Antibody mutations against a molybdopterin synthase sulfur carrier subunit

The target is a bacterial molybdopterin synthase sulfur carrier subunit: MKIRIKAFASVRELCGFDEKELTVSEGITVRELLRQMKKNYRPLEELDGTLLFAVNEKYCAVDTPLADEDVLAIFPPVSGG

The starting antibody Fv, with heavy (H:) and light (L:) chains each numbered sequentially: VH: QVQLLESGAVLARPGTSVKISCKASGFNIKYQMIHWVKQRPGQGLEWIGGNYFYYGLAMYDPKFQGRVTITADTSTSTVFMELSSLRSEDTAVYYCAREEIGNLLYWGQGTLVTVSS VL: DIQMTQSPSSLSASVGDRVTITCKASQDVDNFLSWYQQKPEKAPKSLIYYAKVLADGVPSRFSGSGSGTDYTLTISSLQPEDFATYYCLQTEDDLYTFGGGTKVEIK

Folding the sequences together gives this model.
């Protein structure tokens, strides 16, 4: 299946993209996708445990399964929050 | 559109060096892992090495360690592979490839390097 | 250094046959195993990555399976255009290793 990933704020700077499309396993969770991505985007490890996720503009947990054509947004926690 | 365009065929003598290029379009090479793959005539694929230029992380197969260097010029979007102390077994086609999460998804067309006396 | 043993080195089959190709790793590669198709005088083409995810535009007759150290590429019904050499690649380690290749010939 295909998904789109959007990287925001410091995540965008660390990964070097603002948006990209990936082909992934059917029903992959956010957690598993991140584990695979860290192979090429090692700075995500520096933010490990602090990243926030949204699927189709709704905040989600890492165990959330993705569906075809989903848009996954990745961003750091809000400052002062 | 992602494309990798390699430099033209090279004829070189033993003991010299060759530097071949891979011009990238459609992405920023600074933030990508670019690999080089060797294929001798009639033989299989052999991974030479890769470089994740943003982090300065270059990895080379031990068979090539000390003879190969993978570099980039981000201003021209060009990746280079330099191979020194050439020998006859270095006669091969050399491919550049861009990795996406364990997948060598985009490949150059290959550069033939011929090493002969 | 992870070693990849790919078998068979060559095979002959008829159009419509089911073909299987195996790769065995010397240690667990955690599904970081990809498959490539190469036709003569052409660059390799990605078929499958992460053991079983089909790359874009790859026909559904291609499938990948396995885990740990043992992985399989299957072509469910061989077509004339599938005459090629197939390679696996492990990318779990920082030092990547190709399998030796499998040449598929059509009878």
């Amino acid at each position: 299946m295909k998904i789109r990933i959007k990287a925001f704020a410091s995540v965008r700077e660390l990964c070097g993209f603002d948006e990209k499309e990936l082909t992934v396993s059917e029903g992959i969770t956010v957690r598993e996708l991140l584990r695979q991505m860290k192979k090429n985007y090692r700075p995500l490890e520096e933010l490990d445990g602090t990243l926030l996720f949204a699927v189709n503009e709704k905040y989600c947990a890492v165990d959330t399964p993705l569906a075809d054509e989903d848009v996954l947004a990745i961003f750091p926690p809000v400052s002062g929050g | 559109q992602v494309q990798l365009l390699e430099s033209g065929a090279v004829l070189a003598r033993p003991g010299t060096s060759v530097k071949i290029s891979c011009k990238a379009s459609g992405f920023n090479i600074k933030y990508q892992m670019i690999h080089w793959v060797k294929q001798r005539p009639g033989q299989g694929l052999e991974w030479i090495g890769g470089n994740y230029f943003y982090y300065g992380l270059a990895m080379y197969d031990p068979k090539f360690q000390g003879r190969v260097t993978i570099t980039a010029d981000t201003s021209t979007s060009t990746v280079f592979m330099e191979l020194s102390s050439l020998r006859s077994e270095d006669t091969a086609v050399y491919y550049c490839a861009r990795e996406e999460i364990g997948n060598l998804l985009y490949w150059g067309q290959g550069t033939l390097v011929t090493v002969s006396s | 250094d992870i070693q990849m043993t790919q078998s068979p080195s060559s095979l002959s089959a008829s159009v419509g046959d089911r073909v299987t190709i195996t790769c065995k790793a010397s240690q667990d590669v955690d599904n970081f195993l990809s498959w490539y198709q190469q036709k003569p005088e052409k660059a390799p083409k990605s078929l499958i990555y992460y053991a079983k995810v089909l790359a874009d535009g790859v026909p559904s007759r291609f499938s990948g399976s396995g885990s740990g150290t043992d992985y399989t590429l299957t072509i469910s019904s061989l077509q004339p255009e599938d005459f090629a050499t197939y390679y696996c690649l492990q990318t779990e380690d920082d030092l990547y290793t190709f399998g030796g290749g499998t040449k598929v010939e059509i009878k």

Every structure and binding outcome here is a computational prediction, not a measurement.

1. The H:Y52F/H:Y55K/H:E100R mutant is predicted to bind less tightly than the starting design. Originally, H:Y52 hydrogen-bonds to the backbone of target N40, H:Y55 rests against target R42 and P43, and H:E100 forms a salt bridge with target K20. The mutant cannot be placed reliably, but losing a hydroxyl and bringing positive charges toward R42 and K20 could all hurt.

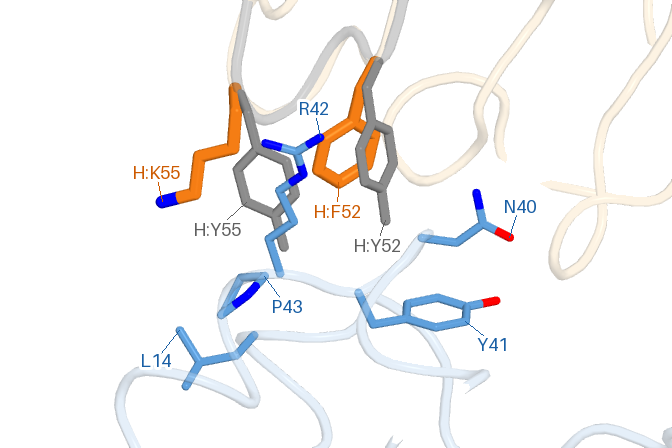
H:Y55K and H:Y52F laid onto the earlier pose near target N40, R42 and P43, with old side chains gray, new ones orange and target residues blue. In every panel, a dashed line is a polar contact in that particular model; the description keeps to bonds found in a majority of the models.

2. For H:Y55N/L:D30Y, predicted affinity falls below that of the starting design. Asparagine offers target P43 less surface than the ring did, and tyrosine cannot reproduce the salt bridge from L:D30 to target R35. Either loss might matter, though the mutant's position is too uncertain to tell.

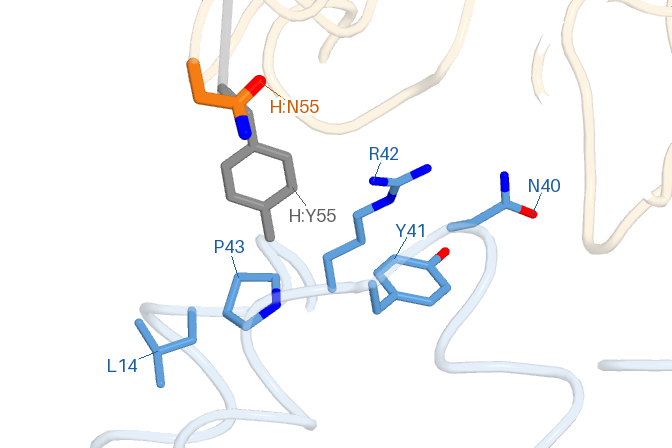
H:Y55N laid onto the earlier pose near target R42 and P43.

3. As far as binding goes, H:Y31R/H:Y54F/H:I101T is predicted to be detrimental, so the starting design stays. H:Y31 lay against target G16, H:Y54 grazed target L14, and H:I101 in CDR-H3 nestled against target L22, Q36 and M37. No dependable pose emerges, but a small, polar threonine seems ill suited to that last, largely nonpolar patch.

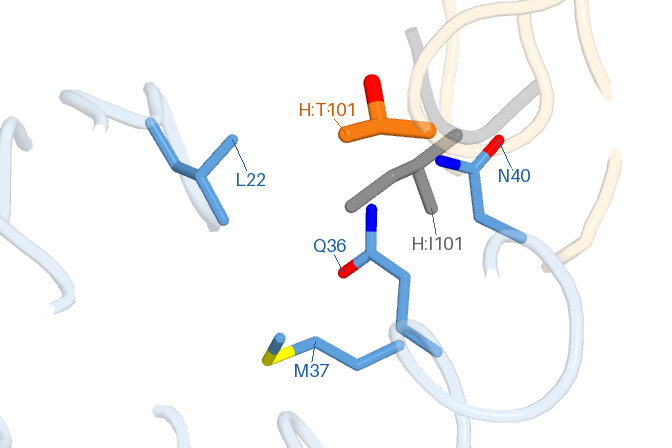
H:I101T with target L22, Q36, M37 and N40.

4. The H:A58P/H:E99M/H:I101L mutant is predicted to bind far more tightly and becomes the best design so far. H:E99 hydrogen-bonded to target N40; methionine bonds to it through the backbone and also lies along target K39, whose long aliphatic stem may suit it. H:L101 keeps the isoleucine's side-chain partners, while position H:58 makes no lasting contact either way. In CDR-H1, H:Q32 and H:M33 gain hydrogen bonds to N40, suggesting a better-seated heavy chain, though no single mutation can be credited.

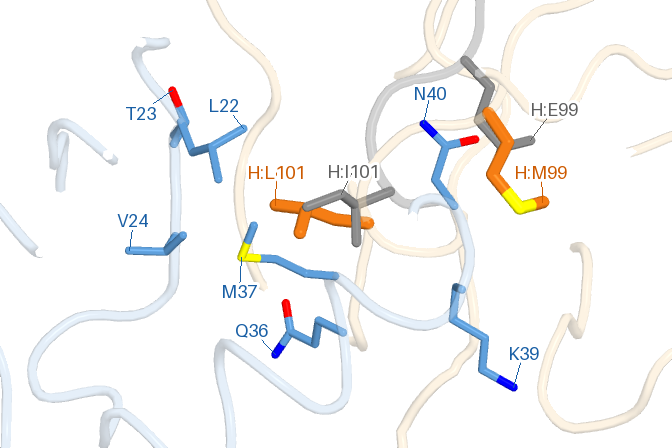
H:I101L and H:E99M with target L22, Q36, M37, K39 and N40.

5. For H:K30R/H:M99E/L:V53T, predicted affinity drops sharply against the best design so far. Glutamate at H:99 gives up the contact with target K39, and H:M33 loses its hold on target N40. L:T53 trades valine's contact with target T23 for a hydrogen bond to target S25, and H:30 stays off the interface. Losing the methionine is a plausible cause.

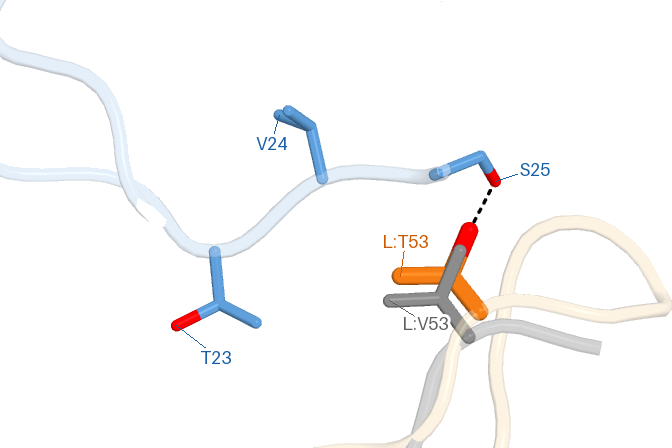
L:V53T with target T23, V24 and S25.

6. In binding terms, H:Q32Y/H:Y55F is predicted to be beneficial, and both mutations are carried forward. H:Q32 bonded to target N40, whereas the longer tyrosine reaches target K20; the backbone of H:Y31 now bonds to N40. At H:55, phenylalanine gives up contact with target R42 and a hydrogen bond to target E46, settling against target L14 and P43. These nonpolar neighbors probably suit a plain ring.

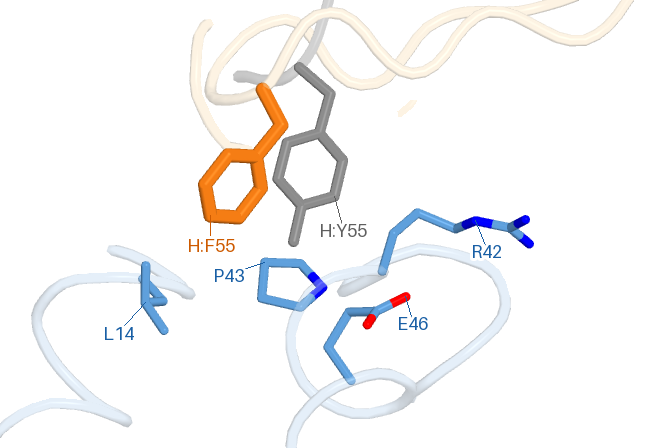
H:Y55F with target L14, R42, P43 and E46.

7. The H:Y32I/H:Y52F/L:D94Q mutant is predicted to bind far less tightly than the best design so far. It removes the groups through which H:Y32 bonded to target K20 and H:Y52 to the backbone of target L14, along with the charge pairing L:D94 with target R42. With no trustworthy pose, these polar losses are only a likely explanation.

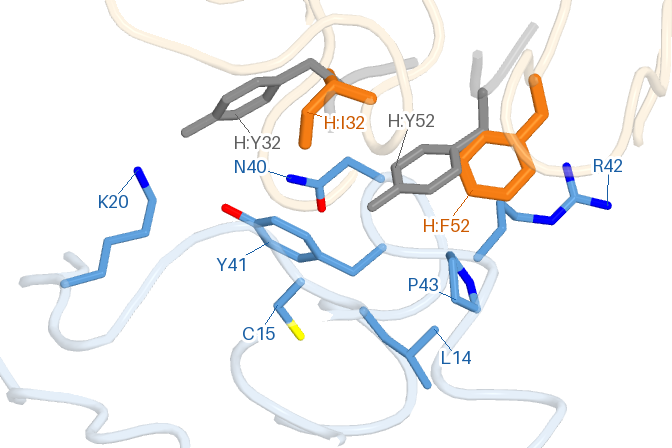
H:Y52F and H:Y32I with target L14, K20 and N40 through P43.

8. For H:N28D/H:Y54A/L:V53T, predicted affinity improves, making this the best design so far. H:28 has no stable contact before or after, and alanine at H:54 gives up the ring's contact with target L14. Threonine at L:53 keeps valine's fit against target T23 and V24 while hydrogen-bonding to target S25, and L:Y50 picks up target E32. A hydroxyl on a valine-sized side chain seems apt here, although the same mutation was part of a large loss in mutant 5, so its companions matter.

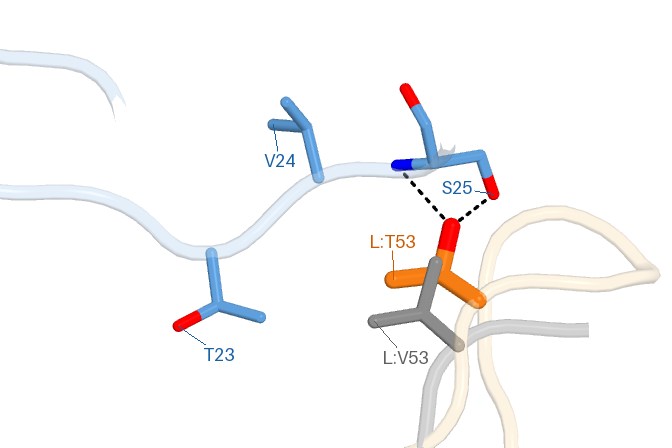
L:V53T with target T23, V24 and S25.

9. As for binding, H:Y31L/L:T53Q is predicted to be strongly detrimental. H:Y31 covered target L14, C15 and G16; leucine shifts to target F17, and its backbone bond moves from target N40 to Y41. H:Y52 loses its bond to L14 too. Glutamine at L:53 still bonds to target S25 but leaves T23 and V24. Both sites seem to need shape as well as suitable polarity.

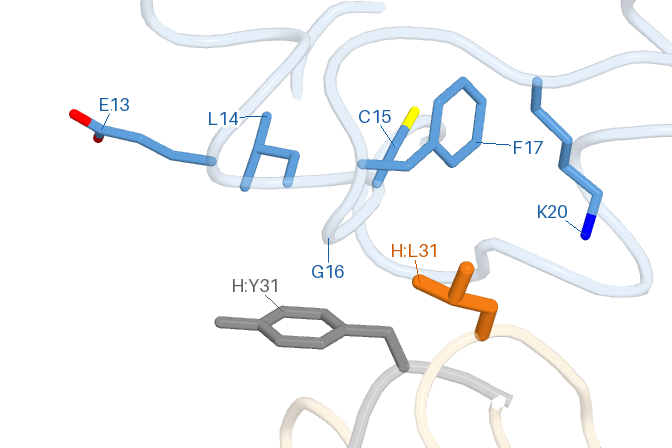
H:Y31L with target E13 through F17 and K20.

10. The H:Y32T/H:L101Q/L:D56S mutant is predicted to bind less tightly than the best design so far. Threonine at H:32 bonds to target N40 instead of K20. Glutamine at H:101 finds hydrogen bonds to target T23 and Q36 but loses M37, and serine at L:56 abandons both the salt bridge to target K2 and a bond to T23. The new hydrogen bonds apparently fail to repay these losses.

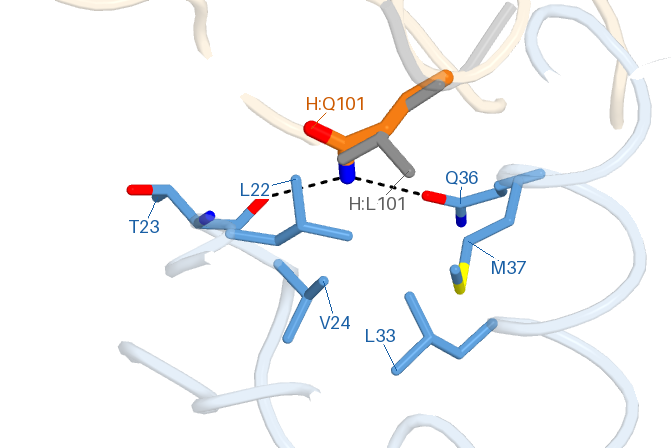
H:L101Q with target L22, T23, Q36 and M37.

11. For H:Y31H/H:L101S/L:K52L, predicted affinity is severely compromised, and the mutant's placement is unresolved. Histidine offers a smaller ring to target L14 through G16, and serine can hardly fill leucine's place against target L22 and M37. L:K52 only brushed target S25, so the heavy-chain mutations are the likelier causes.

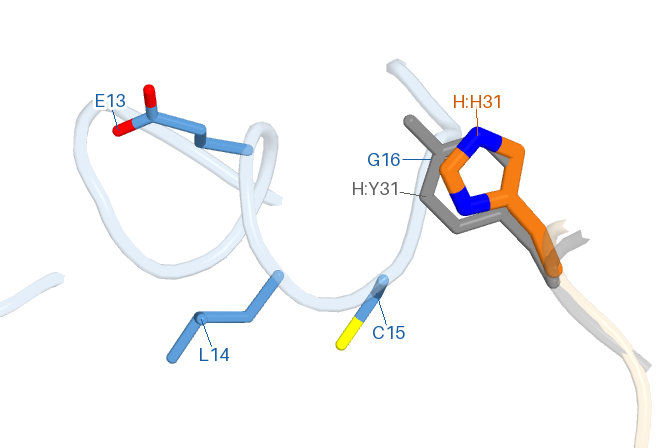
H:Y31H laid onto the earlier pose near target E13 through G16.

12. Where binding is concerned, H:Y32Q/H:M99E/L:T53V is predicted to be very damaging. All three restore starting residues. H:Q32 returns from target K20 to N40, H:E99 only skims target K39 and N40 where methionine sat snugly, and L:V53 loses the hydrogen bonds to target S25. This supports the replaced residues as a group without ranking them.

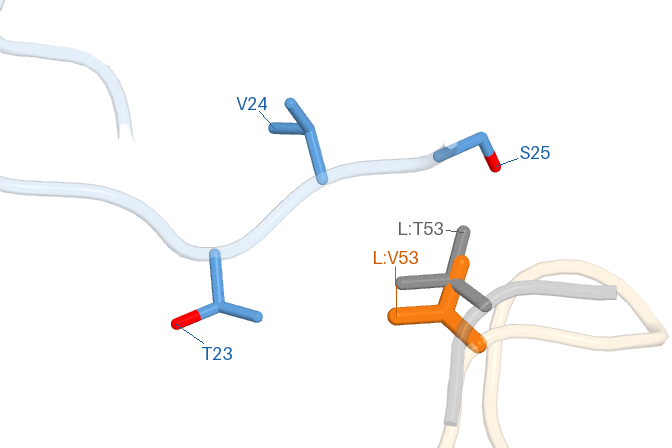
L:T53V with target T23, V24 and S25.

13. The H:L101V/L:D94Y mutant is predicted to bind much less tightly than the best design so far. Valine is nonpolar but may be too short for target L22, Q36 and M37, and tyrosine removes the charge facing target R42. The model settles on no convincing arrangement, so both explanations are tentative.

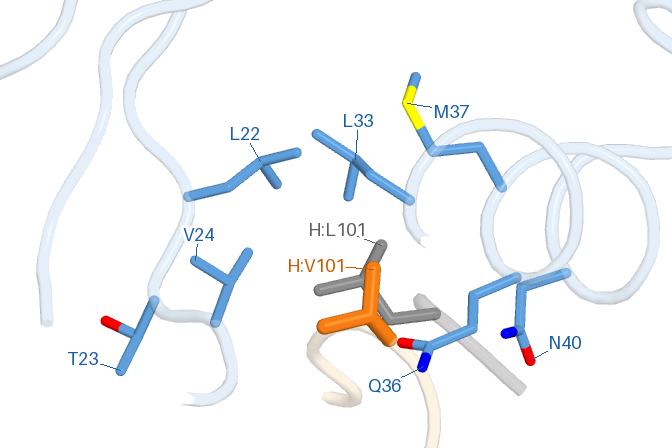
H:L101V with target L22, Q36, M37 and N40.

14. For H:Y31W/H:M33Y/L:D94E, predicted affinity is essentially unaltered, and the mutations are not carried forward. Tryptophan covers target L14 through G16 as tyrosine did, and glutamate preserves the salt bridge to target R42. H:Y33 keeps methionine's contacts with target N40 and R42 and adds a hydrogen bond to R42, without evident benefit. Each replacement seems to do its predecessor's job.

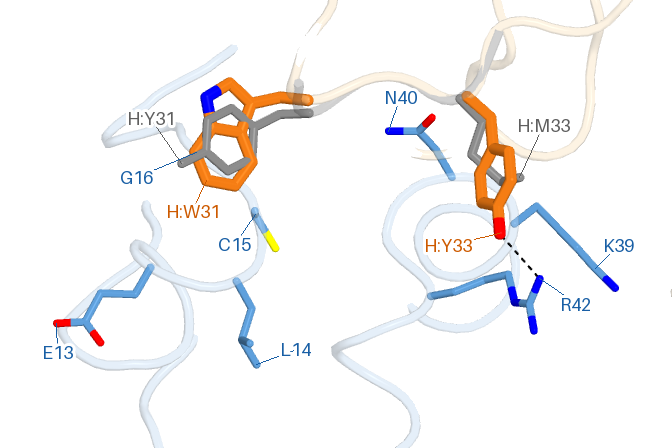
H:Y31W and H:M33Y with target L14, C15, G16, N40 and R42.

15. With respect to binding, H:Y52T/H:F55W/L:D30E is predicted to be detrimental. H:Y52 bonded to the backbone of target L14 and lay against target N40, Y41 and P43; threonine scarcely reaches N40. Tryptophan at H:55 keeps P43 but loses L14, as does H:Y31. Since L:E30 retains the salt bridge to target R35, the loosened grip around L14 is the likelier problem.

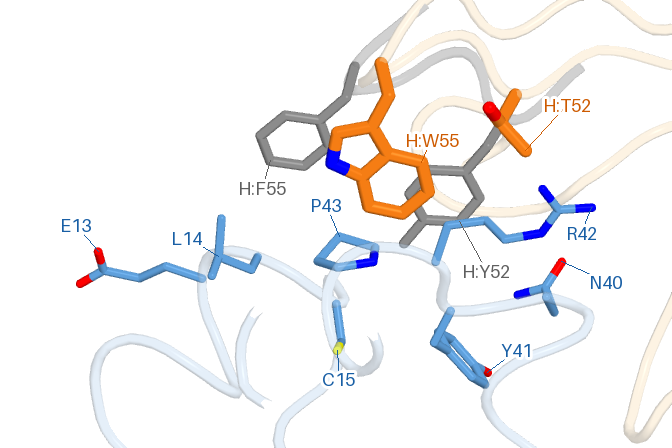
H:F55W and H:Y52T with target L14 and N40 through P43.

16. The H:M99L/H:L101I/L:K52G mutant is predicted to bind far less tightly than the best design so far. Leucine at H:99 loses target K39 and hardly meets N40, while H:Y31 lets go of target L14, C15 and N40. Isoleucine at H:101 touches the same residues as leucine, and glycine at L:52 loses only a glancing contact. Methionine's unbranched reach may matter beyond its nonpolar character, though altered loop shapes could also contribute.

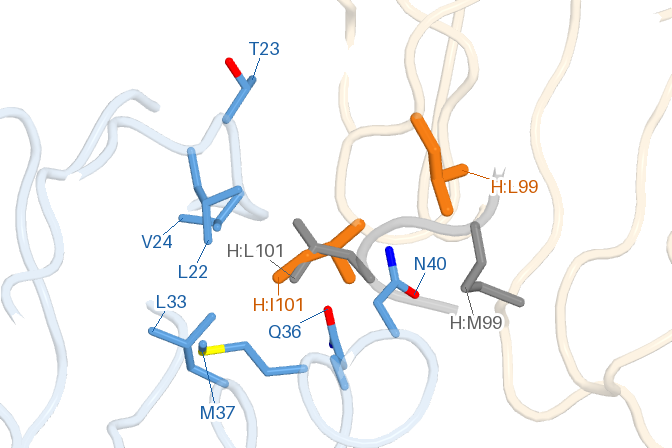
H:L101I and H:M99L with target L22, Q36, M37 and N40.

17. For H:M33F/H:Y52P/L:T53G, predicted affinity falls steeply, with no credible pose. Phenylalanine replaces a methionine that lay against target N40 and R42, proline removes the ring and hydroxyl at H:52, and glycine removes the side chain facing target T23 through S25. Because a ring at H:33 was accommodated in mutant 14, the other two mutations are more suspect.

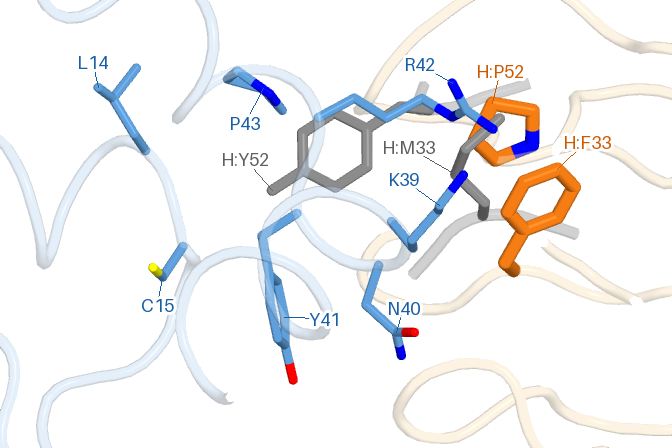
H:Y52P and H:M33F with target L14 and K39 through P43.

The best design overall is mutant 8, which carries H:N28D/H:Q32Y/H:Y54A/H:Y55F/H:A58P/H:E99M/H:I101L/L:V53T. It has a confidently modelled interface and is predicted to bind far more tightly than the starting design.

Its sequence is: VH: QVQLLESGAVLARPGTSVKISCKASGFDIKYYMIHWVKQRPGQGLEWIGGNYFAFGLPMYDPKFQGRVTITADTSTSTVFMELSSLRSEDTAVYYCARMELGNLLYWGQGTLVTVSS VL: DIQMTQSPSSLSASVGDRVTITCKASQDVDNFLSWYQQKPEKAPKSLIYYAKTLADGVPSRFSGSGSGTDYTLTISSLQPEDFATYYCLQTEDDLYTFGGGTKVEIK

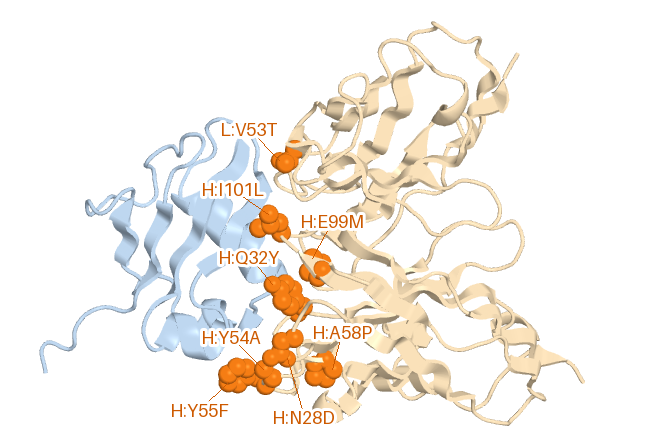
The whole final complex, with the target pale blue, the binder pale orange and side chains that differ from the start as orange spheres.

The predictions favor a binder that closes around target K39 through P43 and the neighboring L14, although mutations always came in groups, so individual preferences remain inferences. That means a large aromatic at H:31 over target L14 through G16, tyrosine at H:52 to bond to the L14 backbone, and phenylalanine at H:55 against L14 and P43. The backbones of H:31 and H:33 bond to target N40. In CDR-H3, the favored residues are methionine at H:99 along target K39 and N40, and leucine at H:101 against target L22, Q36 and M37.

Around this core, the predictions favor tyrosine at H:32 for target K20 and threonine at L:53 for target T23 through S25. Acidic side chains answer the target's positive charges: H:100 faces K20, L:30 faces R35, L:56 faces K2 and L:94 faces R42. They argue against removing or reversing those charges, replacing H:Y52, shrinking the ring at H:31, putting glutamate or leucine at H:99, or making H:101 smaller or polar. An added hydrogen bond is not expected to help reliably when it costs a close nonpolar fit.